# Reading a minibinder interface on shikimate kinase

The target is a bacterial shikimate kinase, and the starting design is a 64-residue minibinder. Nothing here rests on binding measurements: every structure and outcome is a prediction.

Target sequence: MNVVLVGYRGTGKSAVANRIARRLNLRKISLDDAIVRTAGKSIPEIVETDGWPAFRDLEESVVQRFTDQDGLVIDCGGGVIERDANHARLKQAGPVIWLTASVTTIARRIGSDTQRPSLTGAQSFVDEIADVLQRRNPRYQSVSDFEVCTDDATAAQVADAVVTWLVEAGHVPAS

Starting design: MKLEDFSEDIQEDILFVMQRFIDTYELTLENLEEFLKYQVDQGNYDFDEDAIEMIYKLFEKLVQ

Modelled complex:
């Protein structure tokens, strides 16, 4: 059995994934780390030297590789749902958990000292987050089996909610 | 400040982030800076300045 985590940046997926993996005695895998190990380069370097399509090709390959395995908590990059080819593989791997947060919460968690280029010279950081979420949220929703909001919760509390749902849904034995 | 001075949740996150870095990157300061910047930019961890400084201290011990 696998557990798949999807969601935009700033939702705390990586910290939550680690705690779910420990509670369920599963191995946590970061798809971003797997991409880095496969490419031998950092993600910013892949994008700068090889472009976004090359990054998405690598992402698709690691999705395929790890969704063919068992016993994993799969921590997906925020853009994993951008390619339709990934949707069926994620859904078939196990229950898909969508971590959400409000634009305000995301901005607070990722806003300090970030060097992200703006979409335009006039667009605020908050507007950029909202634009991306508007486009991506239907795609996250289409693959997910359970949604959990992280706005007012610690990573441990979010992990507890996910494990509770996994038990109630019959994916994990109660104990 | 020592690792033990952080909350248990922050200690867990610091150690986990260090292990991810060790397993993924060549152990250089430049790679650690880039990795941590990426983690902060993605909002993966709620690290303050003291936690970031602790990560750098642990890295220095690792490579000595």
């Amino acid at each position: 059995m696998n557990v798949v985590l999807v969601g935009y940046r700033g939702t705390g997926k990586s910290a939550v994934a680690n705690r779910i993996a420990r509670r369920l005695n599963l191995r946590k895998i970061s798809l971003d780390d797997a991409i880095v190990r496969t490419a031998g380069k950092s993600i910013p370097e892949i994008v700068e030297t090889d472009g976004w399509p090359a990054f998405r090709d690598l992402e698709e390959s690691v999705v395929q590789r790890f969704t063919d395995q068992d016993g994993l908590v799969i921590d997906c990059g925020g853009g994993v749902i951008e390619r339709d080819a990934n949707h069926a593989r994620l859904k078939q791997a196990g229950p898909v958990i969508w971590l959400t947060a409000s634009v305000t919460t995301i901005a607070r968690r990722i806003g300090s000292d970030t060097q992200r280029p703006s979409l335009t010279g006039a667009q605020s950081f908050v507007d950029e987050i909202a634009d991306v979420l508007q486009r991506r949220n239907p795609r996250y929703q289409s693959v997910s089996d359970f949604e959990v909001c992280t706005d007012d919760a610690t990573a441990a509390q979010v992990a507890d909610a996910v494990v509770t749902w996994l038990v109630e849904a019959g994916h994990v034995p109660a104990s | 400040m020592k690792l033990e001075d952080f909350s248990e949740d922050i200690q867990e996150d610091i150690l986990f982030v260090m292990q991810r870095f060790i397993d993924t990157y060549e152990l250089t300061l430049e790679n650690l800076e880039e990795f941590l910047k990426y983690q902060v930019d993605q909002g993966n961890y709620d690290f303050d300045e003291d936690a970031i400084e602790m990560i750098y201290k642990l890295f220095e011990k690792l490579v000595q």

The binder's first helix runs along the target's Asn18, Arg19, Arg22 and Lys28 toward Asp33, Val36 and Arg37. Its second helix and the following loop reach target Asp32, Ser42 to Pro44, and the stretch from Arg9 to Ala15.

Each design adds mutations to the working design, the best binder predicted so far, and replaces it only by coming out ahead.

## Y25E/E34V/Y38G

What happens when the second helix and the loop before it change together?

Result: A large predicted loss, with no reliable pose. Binder Tyr25 originally rests on target Val36, Glu34 hydrogen-bonds to target Ser42, and Tyr38 bonds to target Asp32 while covering Ile43 and Pro44. Losing two rings and these polar groups plausibly strips this patch, and glycine may also loosen the helix.

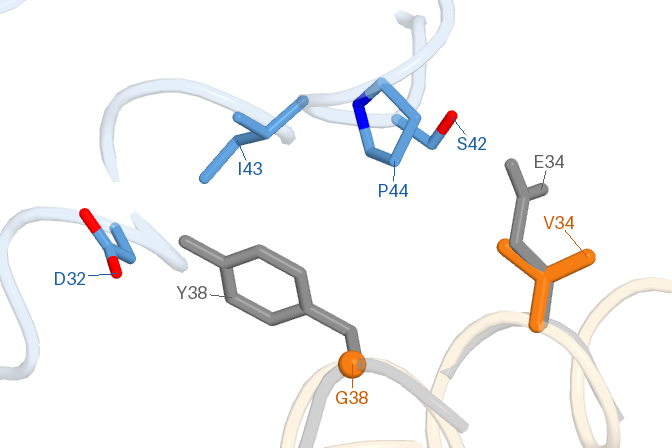
Y38G and E34V overlaid on the earlier pose near target Asp32, Ser42, Ile43 and Pro44, with old side chains gray, new ones orange and target residues blue. Only one of the repeated predictions is pictured each time, with dashes for its possible hydrogen bonds; the text follows the consensus of the predictions, so the two can differ.

## F59Y

What does one added hydroxyl do in the third helix?

Result: The design comes out far behind in the prediction and has no trustworthy pose. Binder Phe59 makes no lasting target contact, so the interface offers no explanation. The hydroxyl may disturb the binder's own packing.

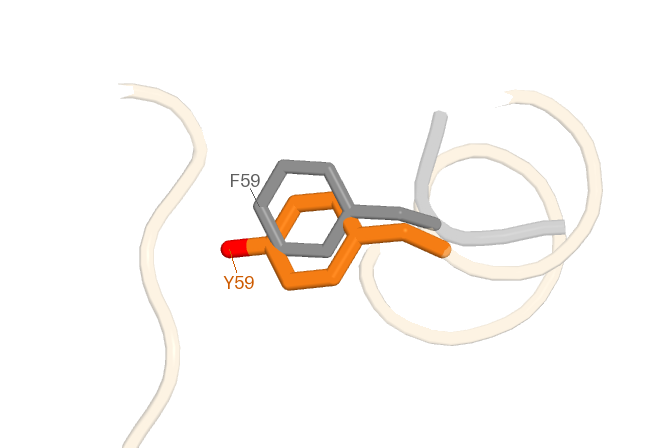
F59Y overlaid on the earlier pose, with no target residue close enough to draw.

## F16Y/V40Q/D41G

How does a first-helix tyrosine fare alongside two second-helix mutations?

Result: This is a much poorer predicted binder, and its placement is uncertain. Binder Phe16 normally lies against target Asn18 and Lys28, Val40 grazes target Arg109 and Ile110, and Asp41 has a backbone-mediated hydrogen bond with target Arg9. Glycine might destabilize the helix, but no mutation is isolated.

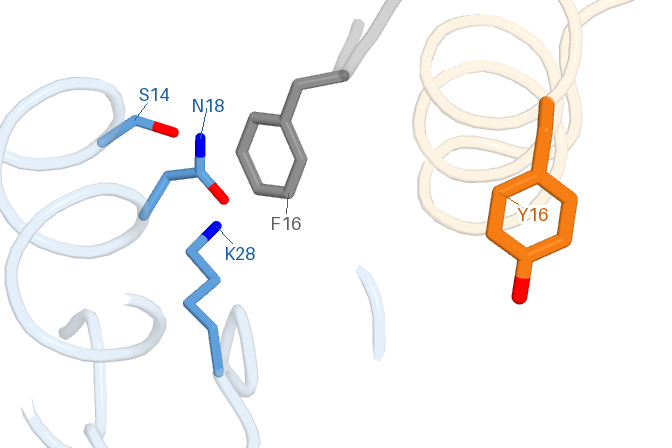
F16Y overlaid on the earlier pose beside target Ser14, Asn18 and Lys28.

## F16E/R20T/D23Y

What follows from rearranging the first helix's charges?

Result: A predicted loss. Binder Glu16 keeps contact with target Asn18 but not Lys28. Thr20 touches target Asp33 without arginine's salt bridge to it or hydrogen bond to Ser14, and binder Glu12 loses its hold on target Arg19 and Asn18. New contacts, including binder Tyr23 against target Arg37, apparently cannot compensate.

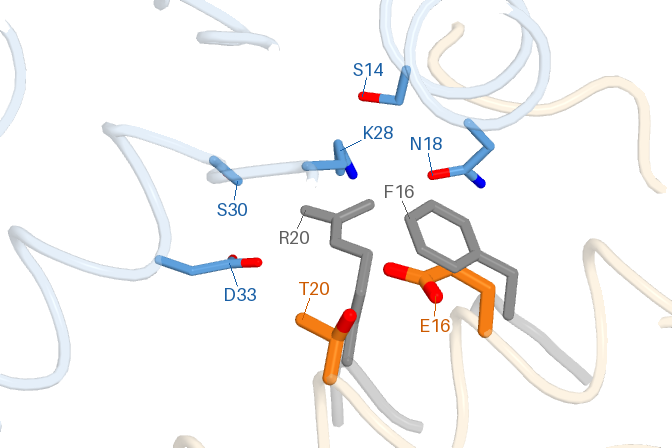
F16E and R20T near target Ser14, Asn18, Lys28, Ser30 and Asp33.

## E12Q/D13N/Y38S

What if two acids become amides and a tyrosine becomes serine?

Result: The prediction puts this design far behind, without a dependable pose. Binder Glu12 and Asp13 form salt bridges with target Arg19, and Glu12 also with Arg22. Amides lack the charge for these pairings, while serine is probably too short to replace binder Tyr38 over target Ile43 and Pro44.

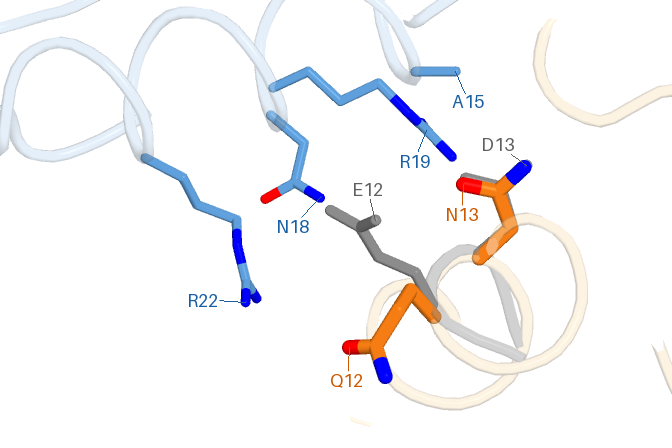
E12Q and D13N overlaid on the earlier pose near target Ala15, Asn18, Arg19 and Arg22.

## D13N/Y25F/Q42N

How do three chemically modest mutations add up?

Result: To a large predicted loss and an unresolved pose. Binder Asp13 gives up the charge facing target Arg19. Phe25 retains the ring that meets target Val36, and binder Gln42 bonds to target Gly10 through its backbone. The lost charge is therefore a reasonable suspect, though it is never tested alone.

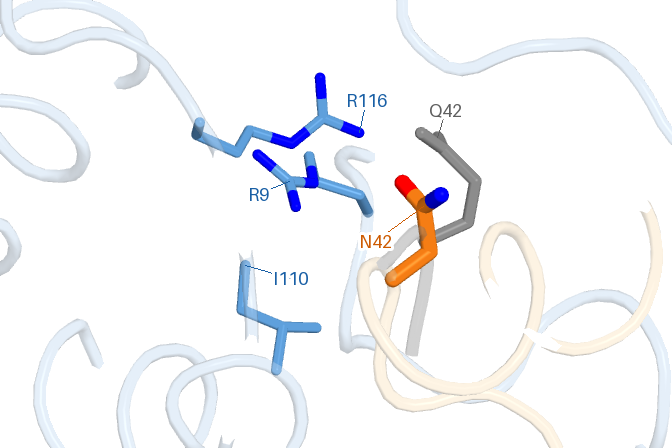
Q42N overlaid on the earlier pose near target Arg9, Ile110 and Arg116.

## E12H/F16M/Y45F

What comes of changing the first helix along with the loop after the second?

Result: Predicted binding falls sharply, and no convincing pose emerges. Mostly neutral histidine is an unlikely substitute for binder Glu12 beside target Arg19 and Arg22. Methionine replaces the ring against target Asn18 and Lys28, and binder Phe45 lacks tyrosine's hydroxyl for bonding to target Ser14. Any of these could contribute.

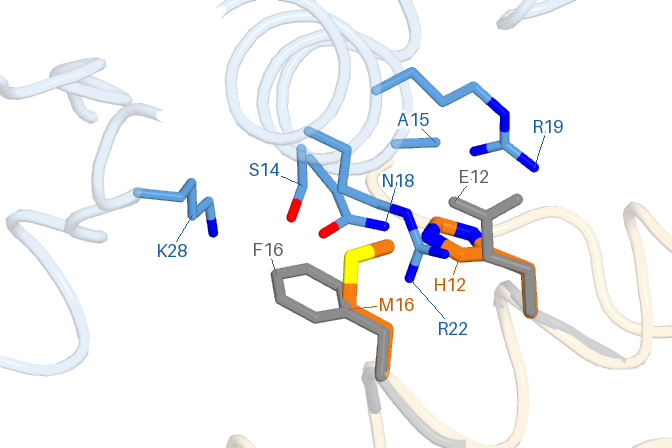
E12H and F16M overlaid on the earlier pose near target Asn18, Arg19, Arg22 and Lys28.

## F16E/T24E/Y45V

How do two glutamates and a loop valine fare?

Result: The design is a far poorer predicted binder with no settled position. Binder Thr24 fits against target Asp33 and Val36 and hydrogen-bonds to Arg37, so glutamate there might be repelled by Asp33. The rings of binder Phe16 and Tyr45, which meet target Asn18 and Ala15 respectively, also disappear.

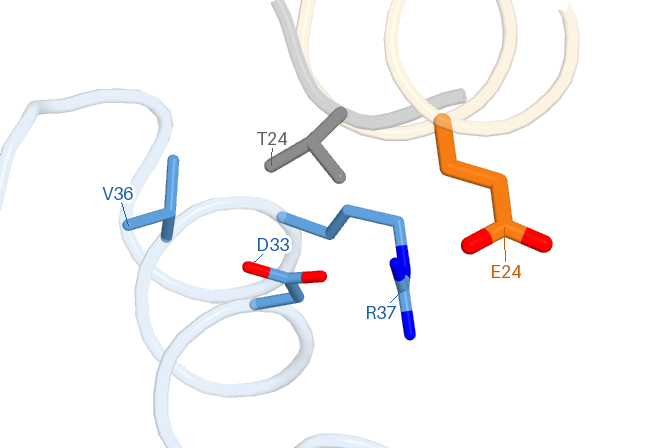
T24E overlaid on the earlier pose beside target Asp33, Val36 and Arg37.

## Q42M

What does methionine do at the end of the second helix?

Result: It comes out behind in the prediction. Binder Met42 keeps the backbone bond to target Gly10 and adds packing against Arg9, while binder Val40 reaches target Asp113. These added contacts do not explain the loss, and they show that touching more of the target need not help.

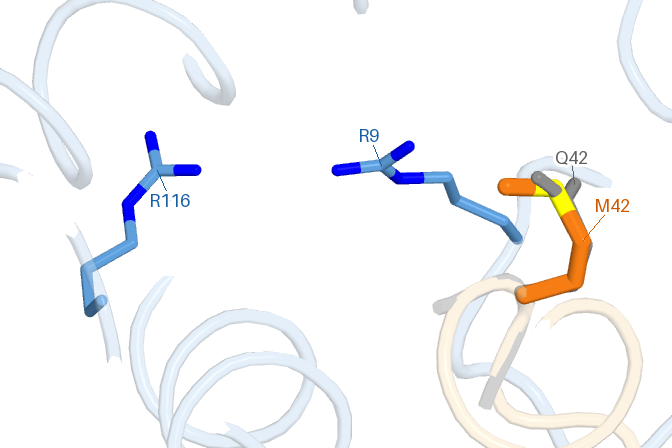
Q42M near target Arg9 and Arg116.

## V40H

What happens when a second-helix valine becomes histidine?

Result: A predicted gain, making this the working design. Like valine, binder His40 only brushes target Arg109 and Ile110, now adding Ser112. Binder Glu12 meanwhile loses its hydrogen bond to target Asn18. A polar ring may suit this edge better, but the contacts hardly account for the gain.

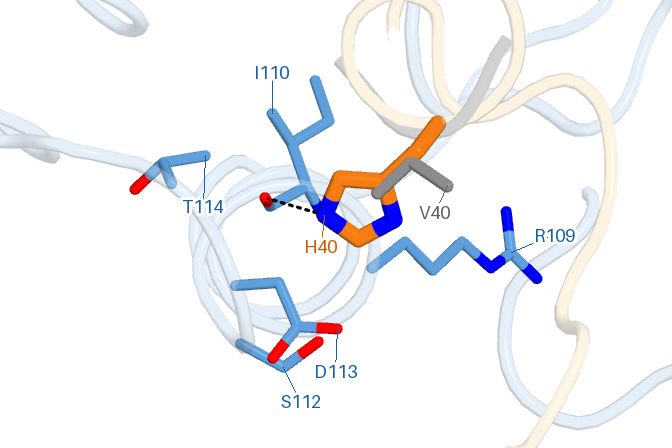
V40H near target Arg109, Ile110, Ser112, Asp113 and Thr114.

## F16D

How does a lone aspartate fare in the middle of the first helix?

Result: It lands far behind in the prediction, with no reliable pose. Binder Phe16's packing against target Asn18 and Lys28 is given up. An acid could pair with Lys28, but that possibility does not appear sufficient in this sequence.

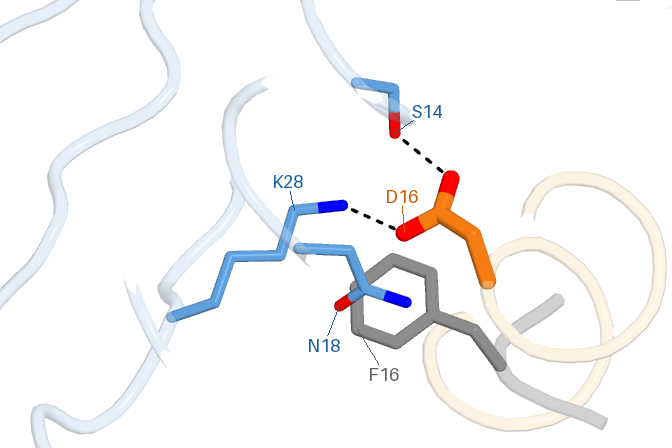
F16D near target Ser14, Asn18 and Lys28.

## F16H/R20Q/D41L

What about two polar replacements and a second-helix leucine?

Result: This design is a poorer predicted binder. Binder His16 touches target Asn18 but not Lys28, and Gln20 offers target Asp33 a hydrogen bond in place of a salt bridge. Binder Glu12 also loses its bridge to target Arg19. Weaker charge pairing may outweigh new hydrogen bonds from binder Leu41's backbone to target Arg9 and from binder Tyr45 to target Asn18.

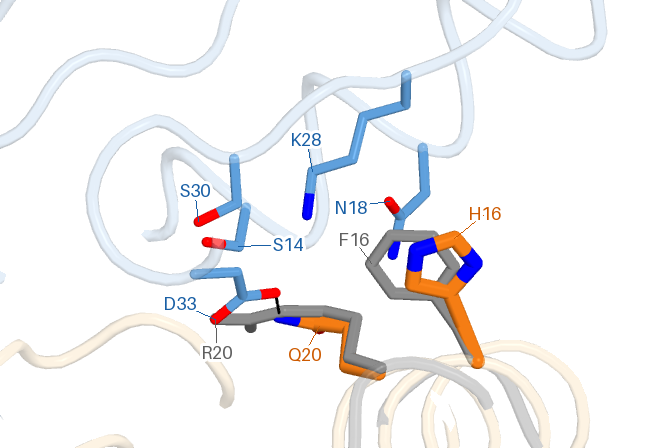
R20Q and F16H near target Ser14, Asn18, Lys28, Ser30 and Asp33.

## F16D/M18L/L58E

What happens when that aspartate comes with mutations in the first and third helices?

Result: A large predicted gain, and all three mutations join His40 in the working design. Binder Asp16 packs against target Asn18 and forms a salt bridge with Lys28. Binder His40 settles onto target Ile110 and Gly43 bonds backbone to backbone with target Gly12, although binder Arg20 and Tyr45 lose their hydrogen bonds to target Ser14.

Neither Leu18 nor Glu58 of the binder holds a target contact. Since F16D alone is a large predicted loss, one or both probably act through the binder's fold, allowing the new charge pair to form.

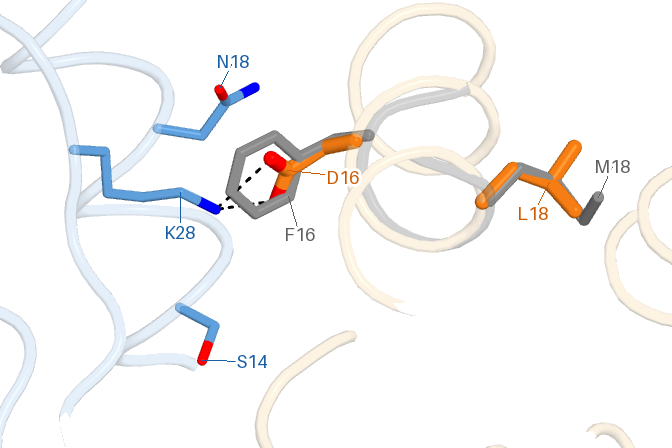
F16D and M18L with target Ser14, Asn18 and Lys28.

## D9M/R20E/N44S

How does a charge reversal fare with two neutral replacements?

Result: The design comes out far behind in the prediction. Binder Glu20 pairs with target Lys28 but sits beside the like-charged Asp33, and binder Asp16 switches from Lys28 to target Arg22. Met9 loses the salt bridge to target Arg19, and Ser44 the contacts with target Ser14. The new pairings seem a poor exchange.

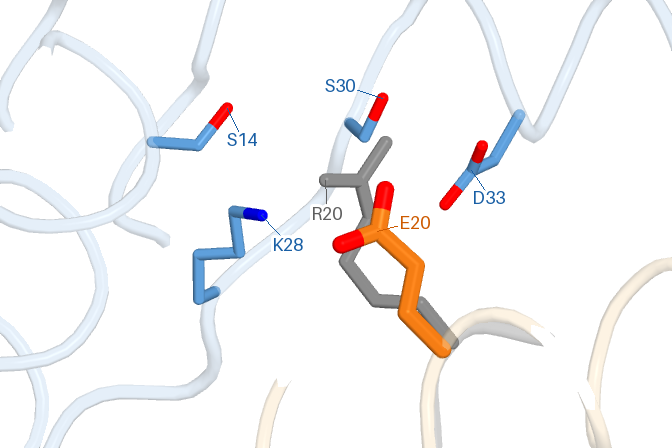
R20E near target Ser14, Lys28, Ser30 and Asp33.

## D9R/E12D/D41E

What if one acid becomes arginine and two others change length?

Result: Another large predicted loss. Binder Arg9 keeps the backbone bond to target Arg19, but replaces a salt bridge with a positive charge. Shorter Asp12 still pairs with target Arg22 without packing against it, and Glu41 retains its backbone bond to target Arg9. The charge reversal is a likely contributor.

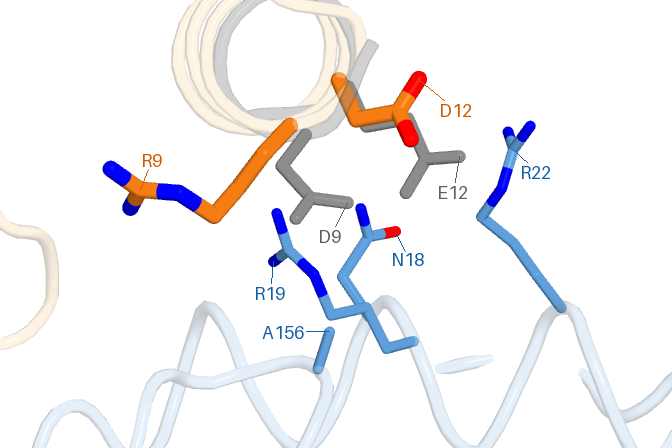
D9R and E12D near target Asn18, Arg19, Arg22 and Ala156.

## D16E

What does lengthening this first-helix acid do?

Result: Predicted binding is essentially unchanged, and the working design keeps aspartate. Binder Glu16 preserves the Asn18 contact and Lys28 salt bridge on the target, adding packing against Lys28. Elsewhere, binder Glu34 approaches the like-charged target Glu45. In this background, either acid seems to serve.

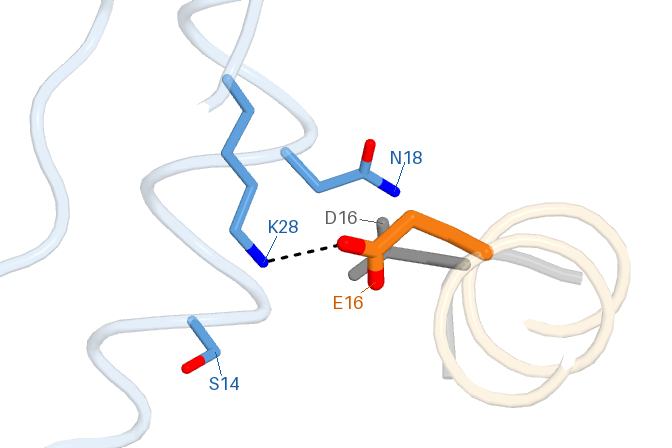
D16E near target Ser14, Asn18 and Lys28.

## D9I/D23M/F35W

How do three larger, hydrophobic side chains fare?

Result: They make a much poorer predicted binder. Binder Ile9 reaches target Thr154 but forfeits the Arg19 salt bridge. Met23 and Trp35 only skim target Arg37 and Asp33, like their predecessors. Binder His40's packing on target Ile110 and Asn44's backbone bond to target Ala15 also vanish, suggesting a wider loosening.

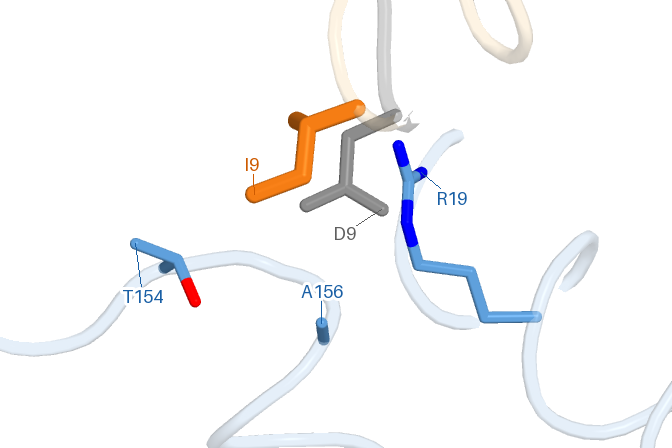
D9I near target Arg19, Thr154 and Ala156.

## Q42N/G43I/N44D

What follows from changing three neighbors where the second helix becomes a loop?

Result: The prediction places this design far behind. Binder Asn42 keeps the backbone bond to target Gly10. Ile43 packs against target Gly10, Arg109 and Ile110, but glycine's backbone bond to Gly12 is gone, as is binder His40's packing on Ile110. Asp44 loses the hydrogen bond to target Ser14. The branched side chain may crowd this turn.

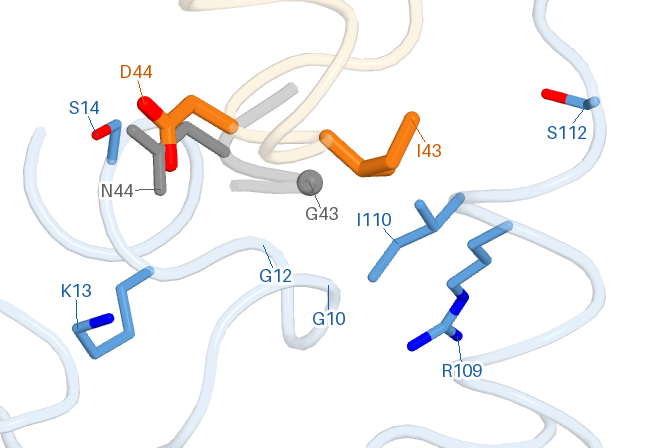
G43I and N44D near target Gly10, Gly12, Lys13, Ser14, Arg109 and Ile110.

## What the predictions favor on this target

The best design carries F16D/M18L/V40H/L58E and is a far better predicted binder than the start, with a confidently modelled interface.

Final design: MKLEDFSEDIQEDILDVLQRFIDTYELTLENLEEFLKYQHDQGNYDFDEDAIEMIYKEFEKLVQ

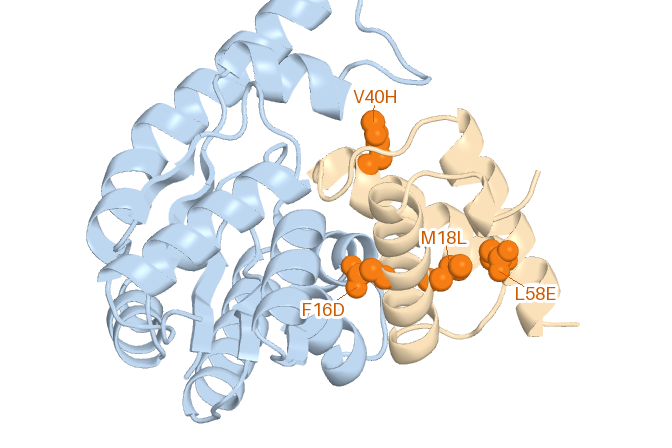
The final complex, with the target pale blue, the binder pale orange and side chains that differ from the start as orange spheres.

Along the first helix, the predictions favor matched charges: binder Asp9 and Asp13 facing target Arg19, Glu12 facing Arg22, and Arg20 facing Asp33. Either acid at binder position 16 pairs with target Lys28, but this is favored only in the background carrying M18L/L58E.

Farther along, compact binder Thr24 fits among target Asp33, Val36 and Arg37, with Tyr25 also on Val36. Binder Glu34 hydrogen-bonds to target Ser42, and Tyr38 offers a hydroxyl to target Asp32 and a ring to Ile43 and Pro44. Binder His40 meets target Ile110, packing against it and bonding to its backbone. Binder residues 41 to 44 use their backbone to engage target Arg9, Gly10, Gly12 and Ala15, apparently helped by a small Gly43, while Asn44 and Tyr45 cover target Ser14.

The predictions argue against neutralizing or reversing the paired charges, shrinking the interface tyrosines, or adding bulk at binder position 43, although these lessons come from combined mutations. Single mutations also caution against methionine at binder position 42 and against tyrosine at 59, away from the interface.